# A nanobody against a CUB domain of CUB and sushi domain-containing protein 1

A surface of beta strands and loops poses a mixed chemical problem: a binder must cover nonpolar patches while finding partners for the polar and charged groups it shields from water. Here that surface belongs to a CUB domain of human CUB and sushi domain-containing protein 1, and the binder is a nanobody. Every structure and binding outcome below comes from prediction, and nothing has been measured.

Target sequence: CSGNFTQRRGTILSPGYPEPYGNNLNCIWKIIVTEGSGIQIQVISFATEQNWDSLEIHDGGDVTAPRLGSFSGTTVPALLNSTSNQLYLHFQSDISVAAAGFHLEYKTV

Starting nanobody: QVQLQESGGGLVQAGGSLRLSCAASGSISSDNLVGWYRQAPGKQREFVAISYKTKIYYAGSVKGRFTISRDNAKNTVYLQMNSLEPEDTAVYYCNVIIEYIGYWGQGTQVTVSA

Numbering runs sequentially along each chain, without an antibody scheme. Target residues are always marked as such, and all others belong to the nanobody.

At the start, the CDR3 backbone hydrogen-bonds to target Arg9 and Thr11. CDR1 and CDR2 meet the loop carrying target Tyr17, Pro18 and Glu19, while framework residues Tyr37 and Trp104 cover target Ile44. Each trial is built on and compared with the template, the best design up to that point.

## CDR3 and the target strands

Trial 1 changes Leu33 to Val in CDR1 and Ile101 to Phe in CDR3. Predicted affinity is about the same, and the template stays. Val33 trades contact with target Tyr17 for target Pro18, and Phe101 reaches target Gln7 as well as Arg9. Ile97 gains contact with target His103, but hydrogen bonds from Tyr37 to target His103 and from Tyr100 to target Thr11 are lost. The gains and losses may simply cancel.

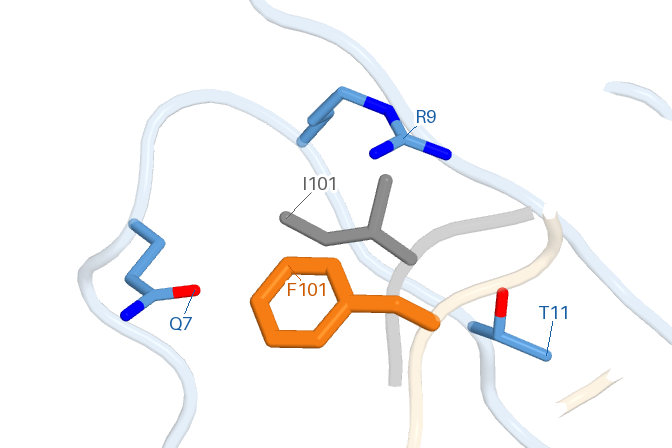
Ile101 to Phe near target Gln7, Arg9 and Thr11, with the old side chain gray, the new one orange and target residues blue. Dashes in these pictures mark polar contacts in a single prediction; the text counts only contacts that most of the models share.

Trial 2 changes Tyr57 to Thr in CDR2 and Gly102 to Ser in CDR3. The variant is predicted to bind more tightly and becomes the template. Ser102 keeps glycine's backbone hydrogen bonds to target Arg9 and Thr11 and adds bonds to target Thr11 and Glu105. Thr57 lies less against target Glu19 than tyrosine does, yet still hydrogen-bonds to it and touches target Pro18. A small hydroxyl bridging two strands is a plausible source of the gain, though the two changes are not separated.

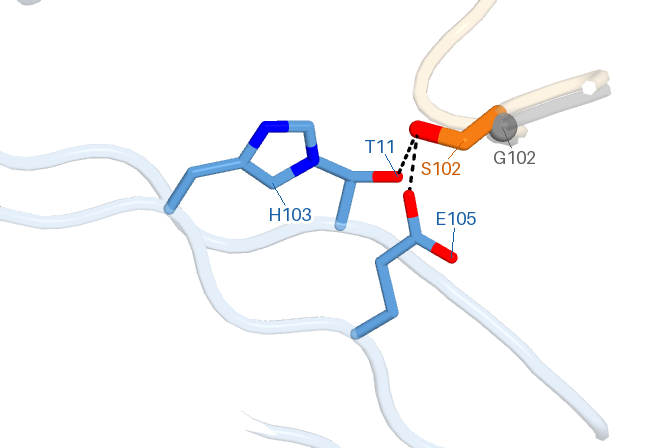
Gly102 to Ser beside target Thr11, His103 and Glu105.

Trial 3 changes Ser102 to Asn and its neighbor Tyr103 to Gln. Predicted affinity decreases sharply, and the variant is set aside. No reliable complex emerges, so there are no new contacts to read. In the template, Tyr103 only grazes target Arg9 while Ser102 is closely engaged, which suggests that the larger amide may not fit serine's place.

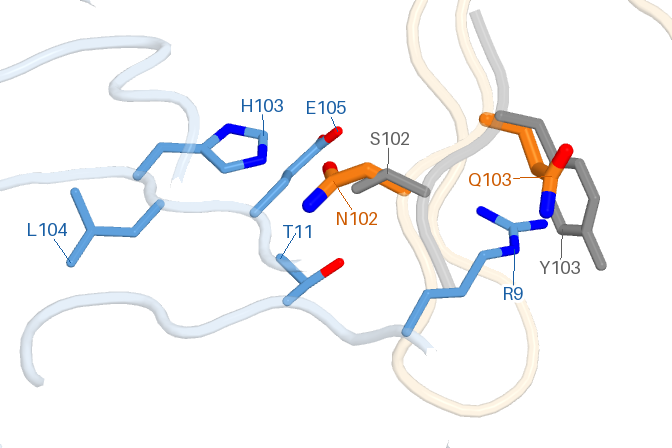
Ser102 to Asn and Tyr103 to Gln, laid onto the template's pose near target Arg9, Thr11 and Glu105.

In trial 4, Ser102 goes to His and Tyr103 to Leu. This pair is also predicted to bind far worse and is dropped, again without a trustworthy placement. Histidine can form hydrogen bonds, but its ring may be too bulky between target Thr11 and Glu105. Losing Tyr103 could contribute as well.

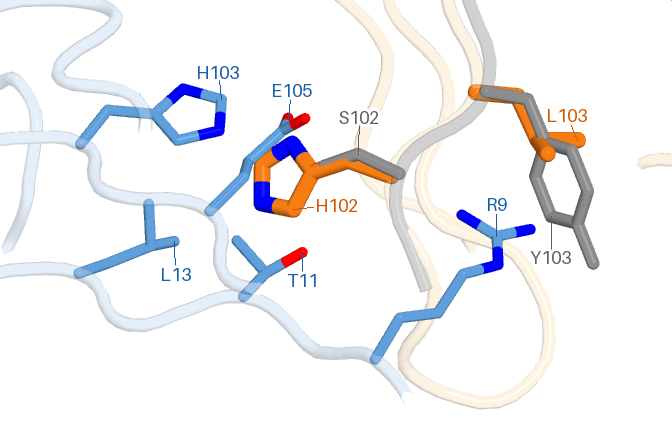
Ser102 to His and Tyr103 to Leu, overlaid on the template's pose by target Arg9, Thr11 and Glu105.

## CDR2 and the target loop

Trial 5 changes Ile50 to Met in CDR2 and Tyr100 to Arg in CDR3. Together they are predicted to strengthen binding, and both are carried forward. Met50 rests against target Tyr17 and Pro18, just as isoleucine does. Arg100 preserves the backbone bonds to target Thr11 and adds contact with target Phe5, a ring against which its long, flexible side chain can lie. That is the visible difference, although methionine may also fit its patch better.

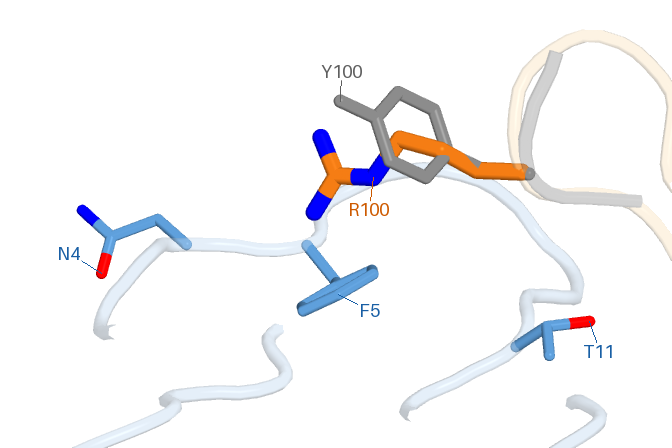
Tyr100 to Arg with target Asn4, Phe5 and Thr11.

Trial 6 changes Lys55 to His and returns Thr57 to Tyr. The result underperforms in silico and is not kept. Lys55 forms a salt bridge with target Glu19, whereas the shorter, mostly neutral histidine makes no lasting contact. Tyr57 covers target Pro18 and Glu19 but here lacks the hydrogen bond it makes in the starting design. The carboxylate thus loses both polar partners, a likely cause of the decline.

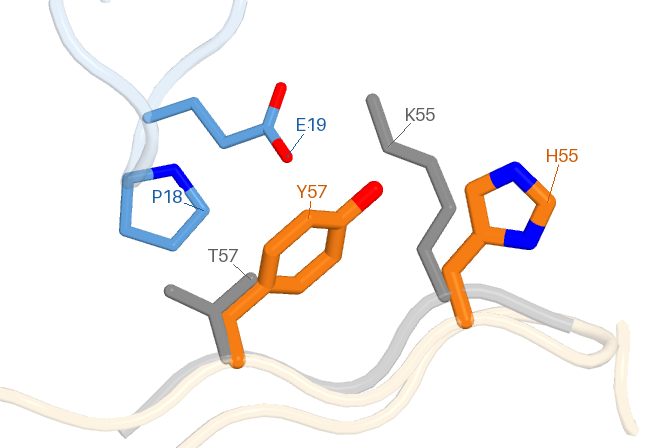
Lys55 to His and Thr57 to Tyr opposite target Pro18 and Glu19.

## Along CDR3, from target Phe5 to Glu105

Trial 7 changes Asn95 to Tyr and Tyr103 to His, both in CDR3. Predicted affinity falls steeply, so the template stands. The variant has no dependable pose, and the old contacts explain little: Asn95 only brushes target His103 and Glu105, and Tyr103 is similarly peripheral. A ring at 95 may crowd the interface, or Tyr103 may help shape CDR3.

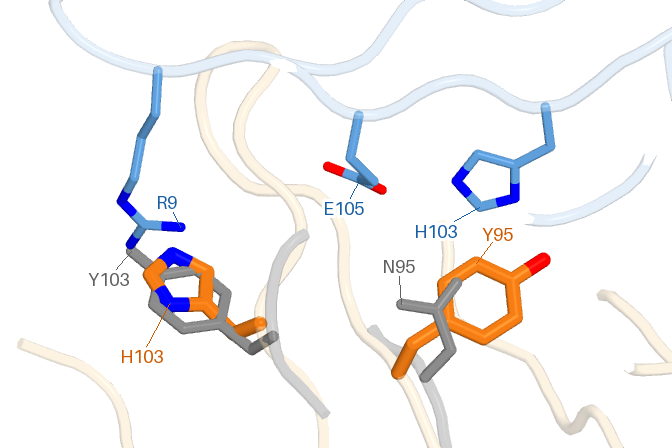
Asn95 to Tyr and Tyr103 to His near target Arg9, His103 and Glu105.

Trial 8 changes Ile97 to Tyr and Ser102 to Glu. The variant is predicted to bind much more weakly and is discarded, with its position on the target unresolved. Glutamate would put a negative charge beside target Glu105, where serine makes a hydrogen bond. Tyrosine would add bulk where Ile97 lightly meets target Thr11, Leu13 and His103. Either could be responsible.

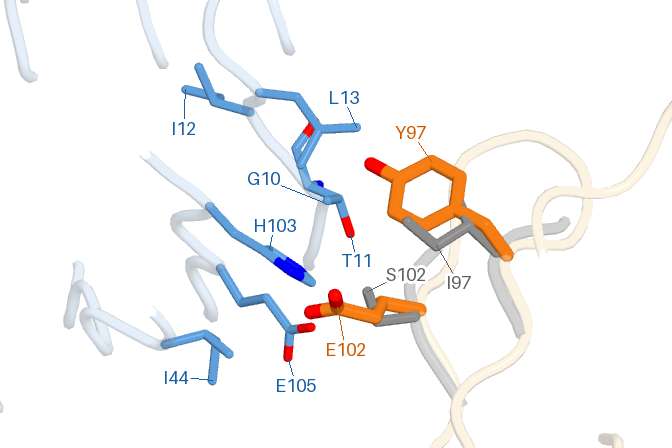
Ile97 to Tyr and Ser102 to Glu, placed on the template's pose near target Thr11, Leu13, His103 and Glu105.

Trial 9 pairs Ser102 to Asn with Tyr103 to Ile. It underperforms badly in silico and is left behind, with no credible complex to inspect. Asn102 fares as poorly beside a nonpolar neighbor as beside the polar one in trial 3. This fits a size limit at 102, but both variants also remove Tyr103.

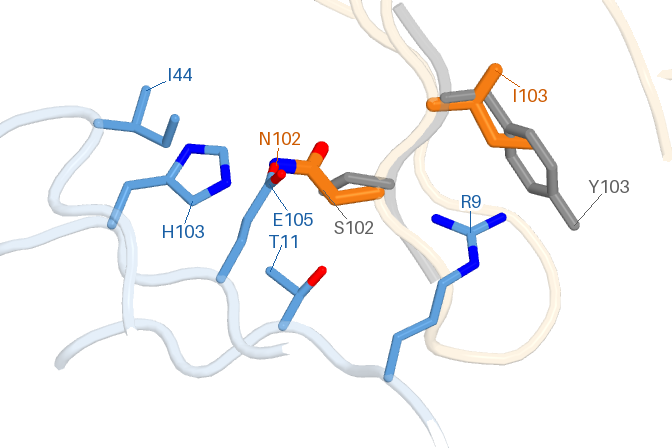
Ser102 to Asn and Tyr103 to Ile, superimposed on the template's pose by target Arg9, Thr11 and Glu105.

Trial 10 restores three starting residues: Met50 to Ile, Arg100 to Tyr and Ser102 to Gly. Predicted affinity decreases, and the reversions are not adopted. Ile50 keeps the same partners as methionine, but Tyr100 gives up target Phe5. Gly102 loses serine's hydrogen bonds and only skims target Arg9, Thr11 and Glu105. The loss therefore seems to lie mainly in CDR3.

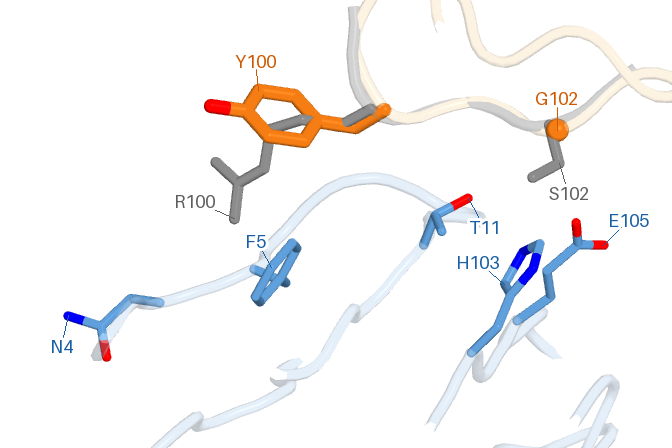
Arg100 to Tyr and Ser102 to Gly with target Phe5, Thr11 and Glu105.

Trial 11 changes Thr57 to His and Arg100 to Asn. The design is predicted to bind worse, leaving the template in place. His57 still touches target Pro18 but makes no hydrogen bond to target Glu19. Asn100 retains both the contact with target Phe5 and the backbone bonds, while nearby Ser102 loses a bond to target Thr11. The missing hydrogen bonds are the likeliest cost.

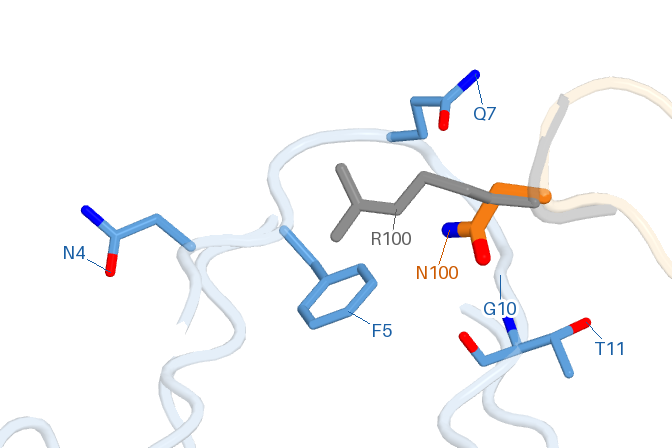
Arg100 to Asn near target Asn4, Phe5 and Thr11.

## CDR1 beside target Leu13 and Tyr17

Trial 12 changes Leu33 to Arg and Val34 to Ala in CDR1, and Lys55 to Arg in CDR2. The trio outperforms the template in silico and replaces it. In that template Leu33 scarcely reaches target Leu13, whereas Arg33 lies against it and hydrogen-bonds to the backbone of target Tyr17. Arg55 keeps the salt bridge to target Glu19, and position 34 makes no persistent contact either way. A long side chain with a polar tip seems to suit position 33, though the other changes may share the credit.

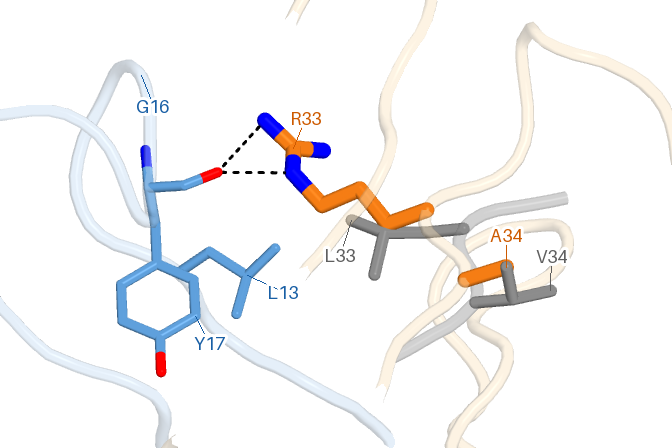
Leu33 to Arg and Val34 to Ala near target Leu13, Gly16 and Tyr17.

Trial 13 changes Arg33 to Tyr and Asn95 to Ile. Predicted affinity increases, making this the new template. Tyr33 keeps both of arginine's interactions, so positive charge appears unnecessary there. Ile95, like asparagine, makes only glancing contact with target His103 and Glu105. Elsewhere, Tyr37 settles against target His103 and Ile97 against target Thr11, while Ser102 loses a hydrogen bond to target His103. Closer packing may explain the gain, but the changed residues' own contacts do not.

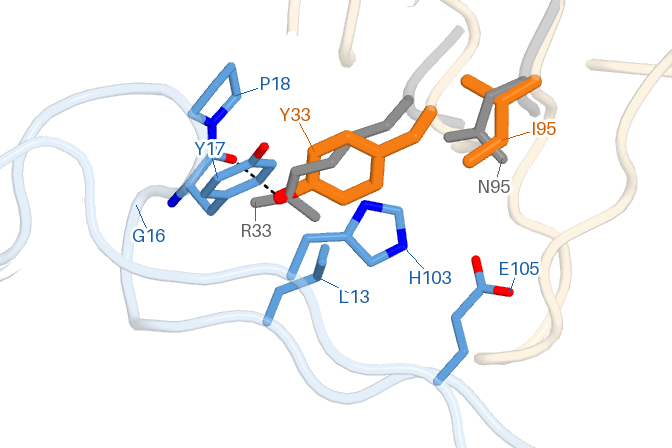
Arg33 to Tyr and Asn95 to Ile with target Leu13, Tyr17, His103 and Glu105.

## The CDR3 hydrogen bonds and their surroundings

Trial 14 changes Tyr33 to Phe, Arg100 to Gly and Ser102 to Ala. These are predicted to weaken binding greatly and are not retained. The complex cannot be modelled with confidence, but each change removes a hydrogen-bonding group. In the template, Tyr33 bonds to the backbone of target Tyr17, Arg100 to the backbone of target Asn4, and Ser102 to target Thr11 and Glu105. Glycine may also loosen CDR3.

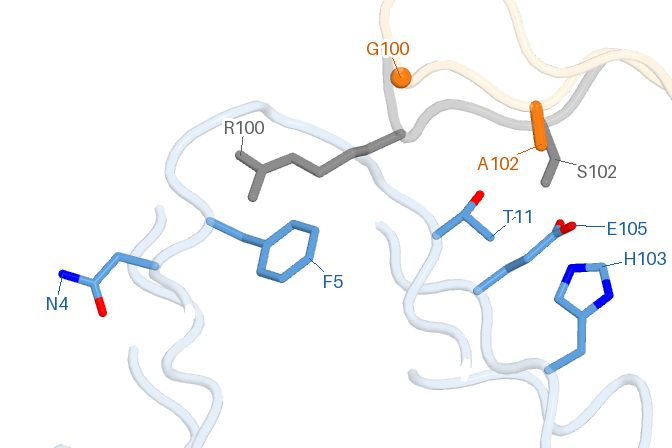
Arg100 to Gly and Ser102 to Ala, laid onto the template's pose near target Asn4, Phe5, Thr11 and Glu105.

Trial 15 changes Ile56 to Leu in CDR2 and Ser102 to Arg. The variant is predicted to bind far more weakly and is dropped, with no convincing pose. Ile56 hardly meets target Glu19 and its replacement is conservative, so suspicion falls on Arg102. Although its charge complements target Glu105, there is probably no room for it.

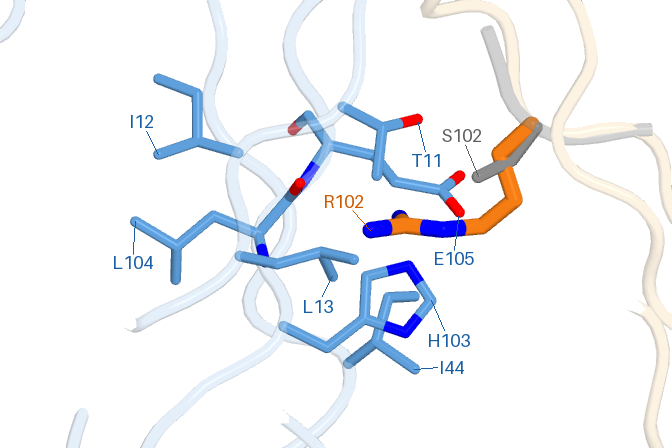
Ser102 to Arg, overlaid on the template's pose among target Thr11, Leu13, His103 and Glu105.

In trial 16, Ile56 becomes Val and Arg100 becomes Phe. Predicted affinity decreases, and the template is unchanged. Phe100 contacts target Phe5 and bonds to target Thr11 through its backbone, but lacks arginine's bond to target Asn4. Val56 loses a faint contact with target Glu19, and Ile97 leaves target Leu13. Arg55 regains a salt bridge to target Glu19 that this template lacks, apparently too little to compensate. As in trial 11, touching target Phe5 does not seem to be enough.

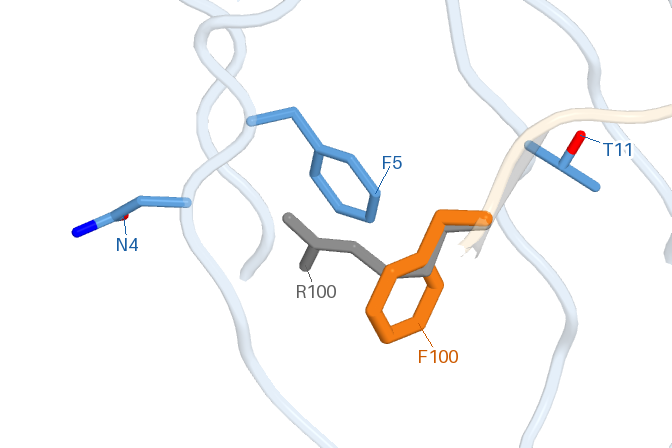
Arg100 to Phe beside target Asn4, Phe5 and Thr11.

Trial 17 changes Met50 to Ile, Ile101 to Leu and Ser102 to Ala. The variant is predicted to bind much worse and is not kept. Ile50 still meets target Pro18, and Leu101 still meets target Arg9. Ala102 holds the backbone bonds but loses serine's side-chain bonds to target Thr11 and Glu105. Tyr37 also loses its packing against target His103, and Ile97 against target Thr11. The missing hydroxyl probably matters, but may not explain so large a drop, since the Gly102 variant in trial 10 loses less against its own template.

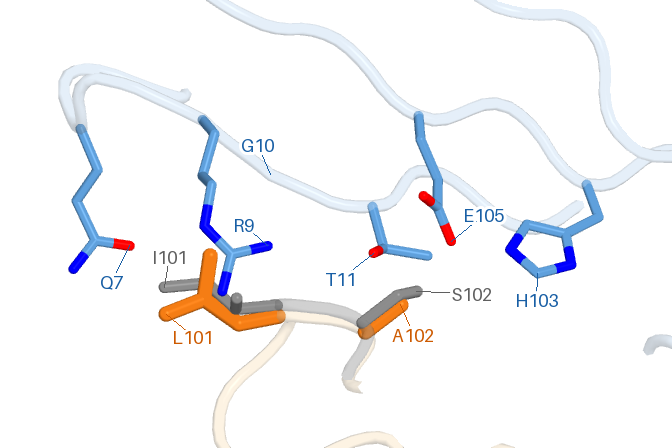
Ile101 to Leu and Ser102 to Ala near target Arg9, Thr11 and Glu105.

## What this target wants from a binder

The best design overall comes from trial 13. It is predicted to bind far more tightly than the start, with a confidently modelled interface, and differs by carrying Tyr33, Ala34, Met50, Arg55, Thr57, Ile95, Arg100 and Ser102.

Final nanobody: QVQLQESGGGLVQAGGSLRLSCAASGSISSDNYAGWYRQAPGKQREFVAMSYKTRITYAGSVKGRFTISRDNAKNTVYLQMNSLEPEDTAVYYCIVIIERISYWGQGTQVTVSA

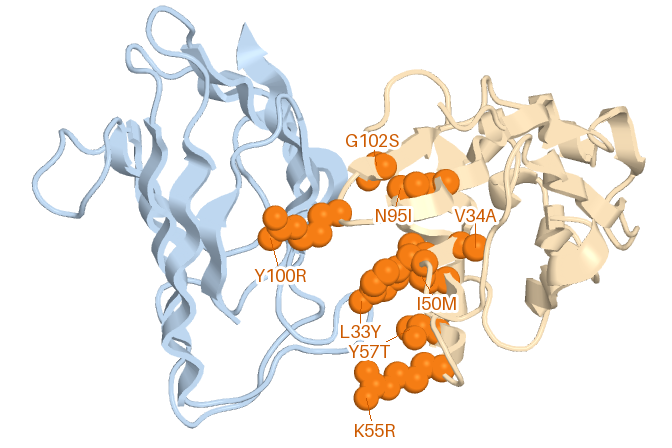
The whole final complex, with the target pale blue, the nanobody pale orange and side chains that differ from the start as orange spheres.

No change is tested alone, so these preferences are inferences from combinations. The predictions favor a CDR3 whose backbone bonds to target Arg9 and Thr11, with a small hydroxyl, Ser102, linking target Thr11 and Glu105. At position 100 they favor arginine, which lies along target Phe5 and reaches the backbone of target Asn4. Ile97 and Ile101 supply nonpolar contact on either side.

Toward the target loop, the predictions favor a long hydrogen-bond donor at 33, such as tyrosine, spanning target Leu13 and the backbone of target Tyr17. Target Pro18 takes nonpolar cover from Phe47 and Met50, and target Glu19 a polar partner in Thr57. A positive residue at 55 is reasonable, although its salt bridge comes and goes. Framework Tyr37 and Trp104, never varied, cover target Ile44 and His103 and hydrogen-bond to target Tyr17, His103 and Glu105.

The predictions disfavor every replacement tried for Ser102, and changes that strip target Glu19 of its polar partners. They also argue for caution about removing Tyr103 or adding rings at 95 and 97, each of which appears only in variants with large predicted losses.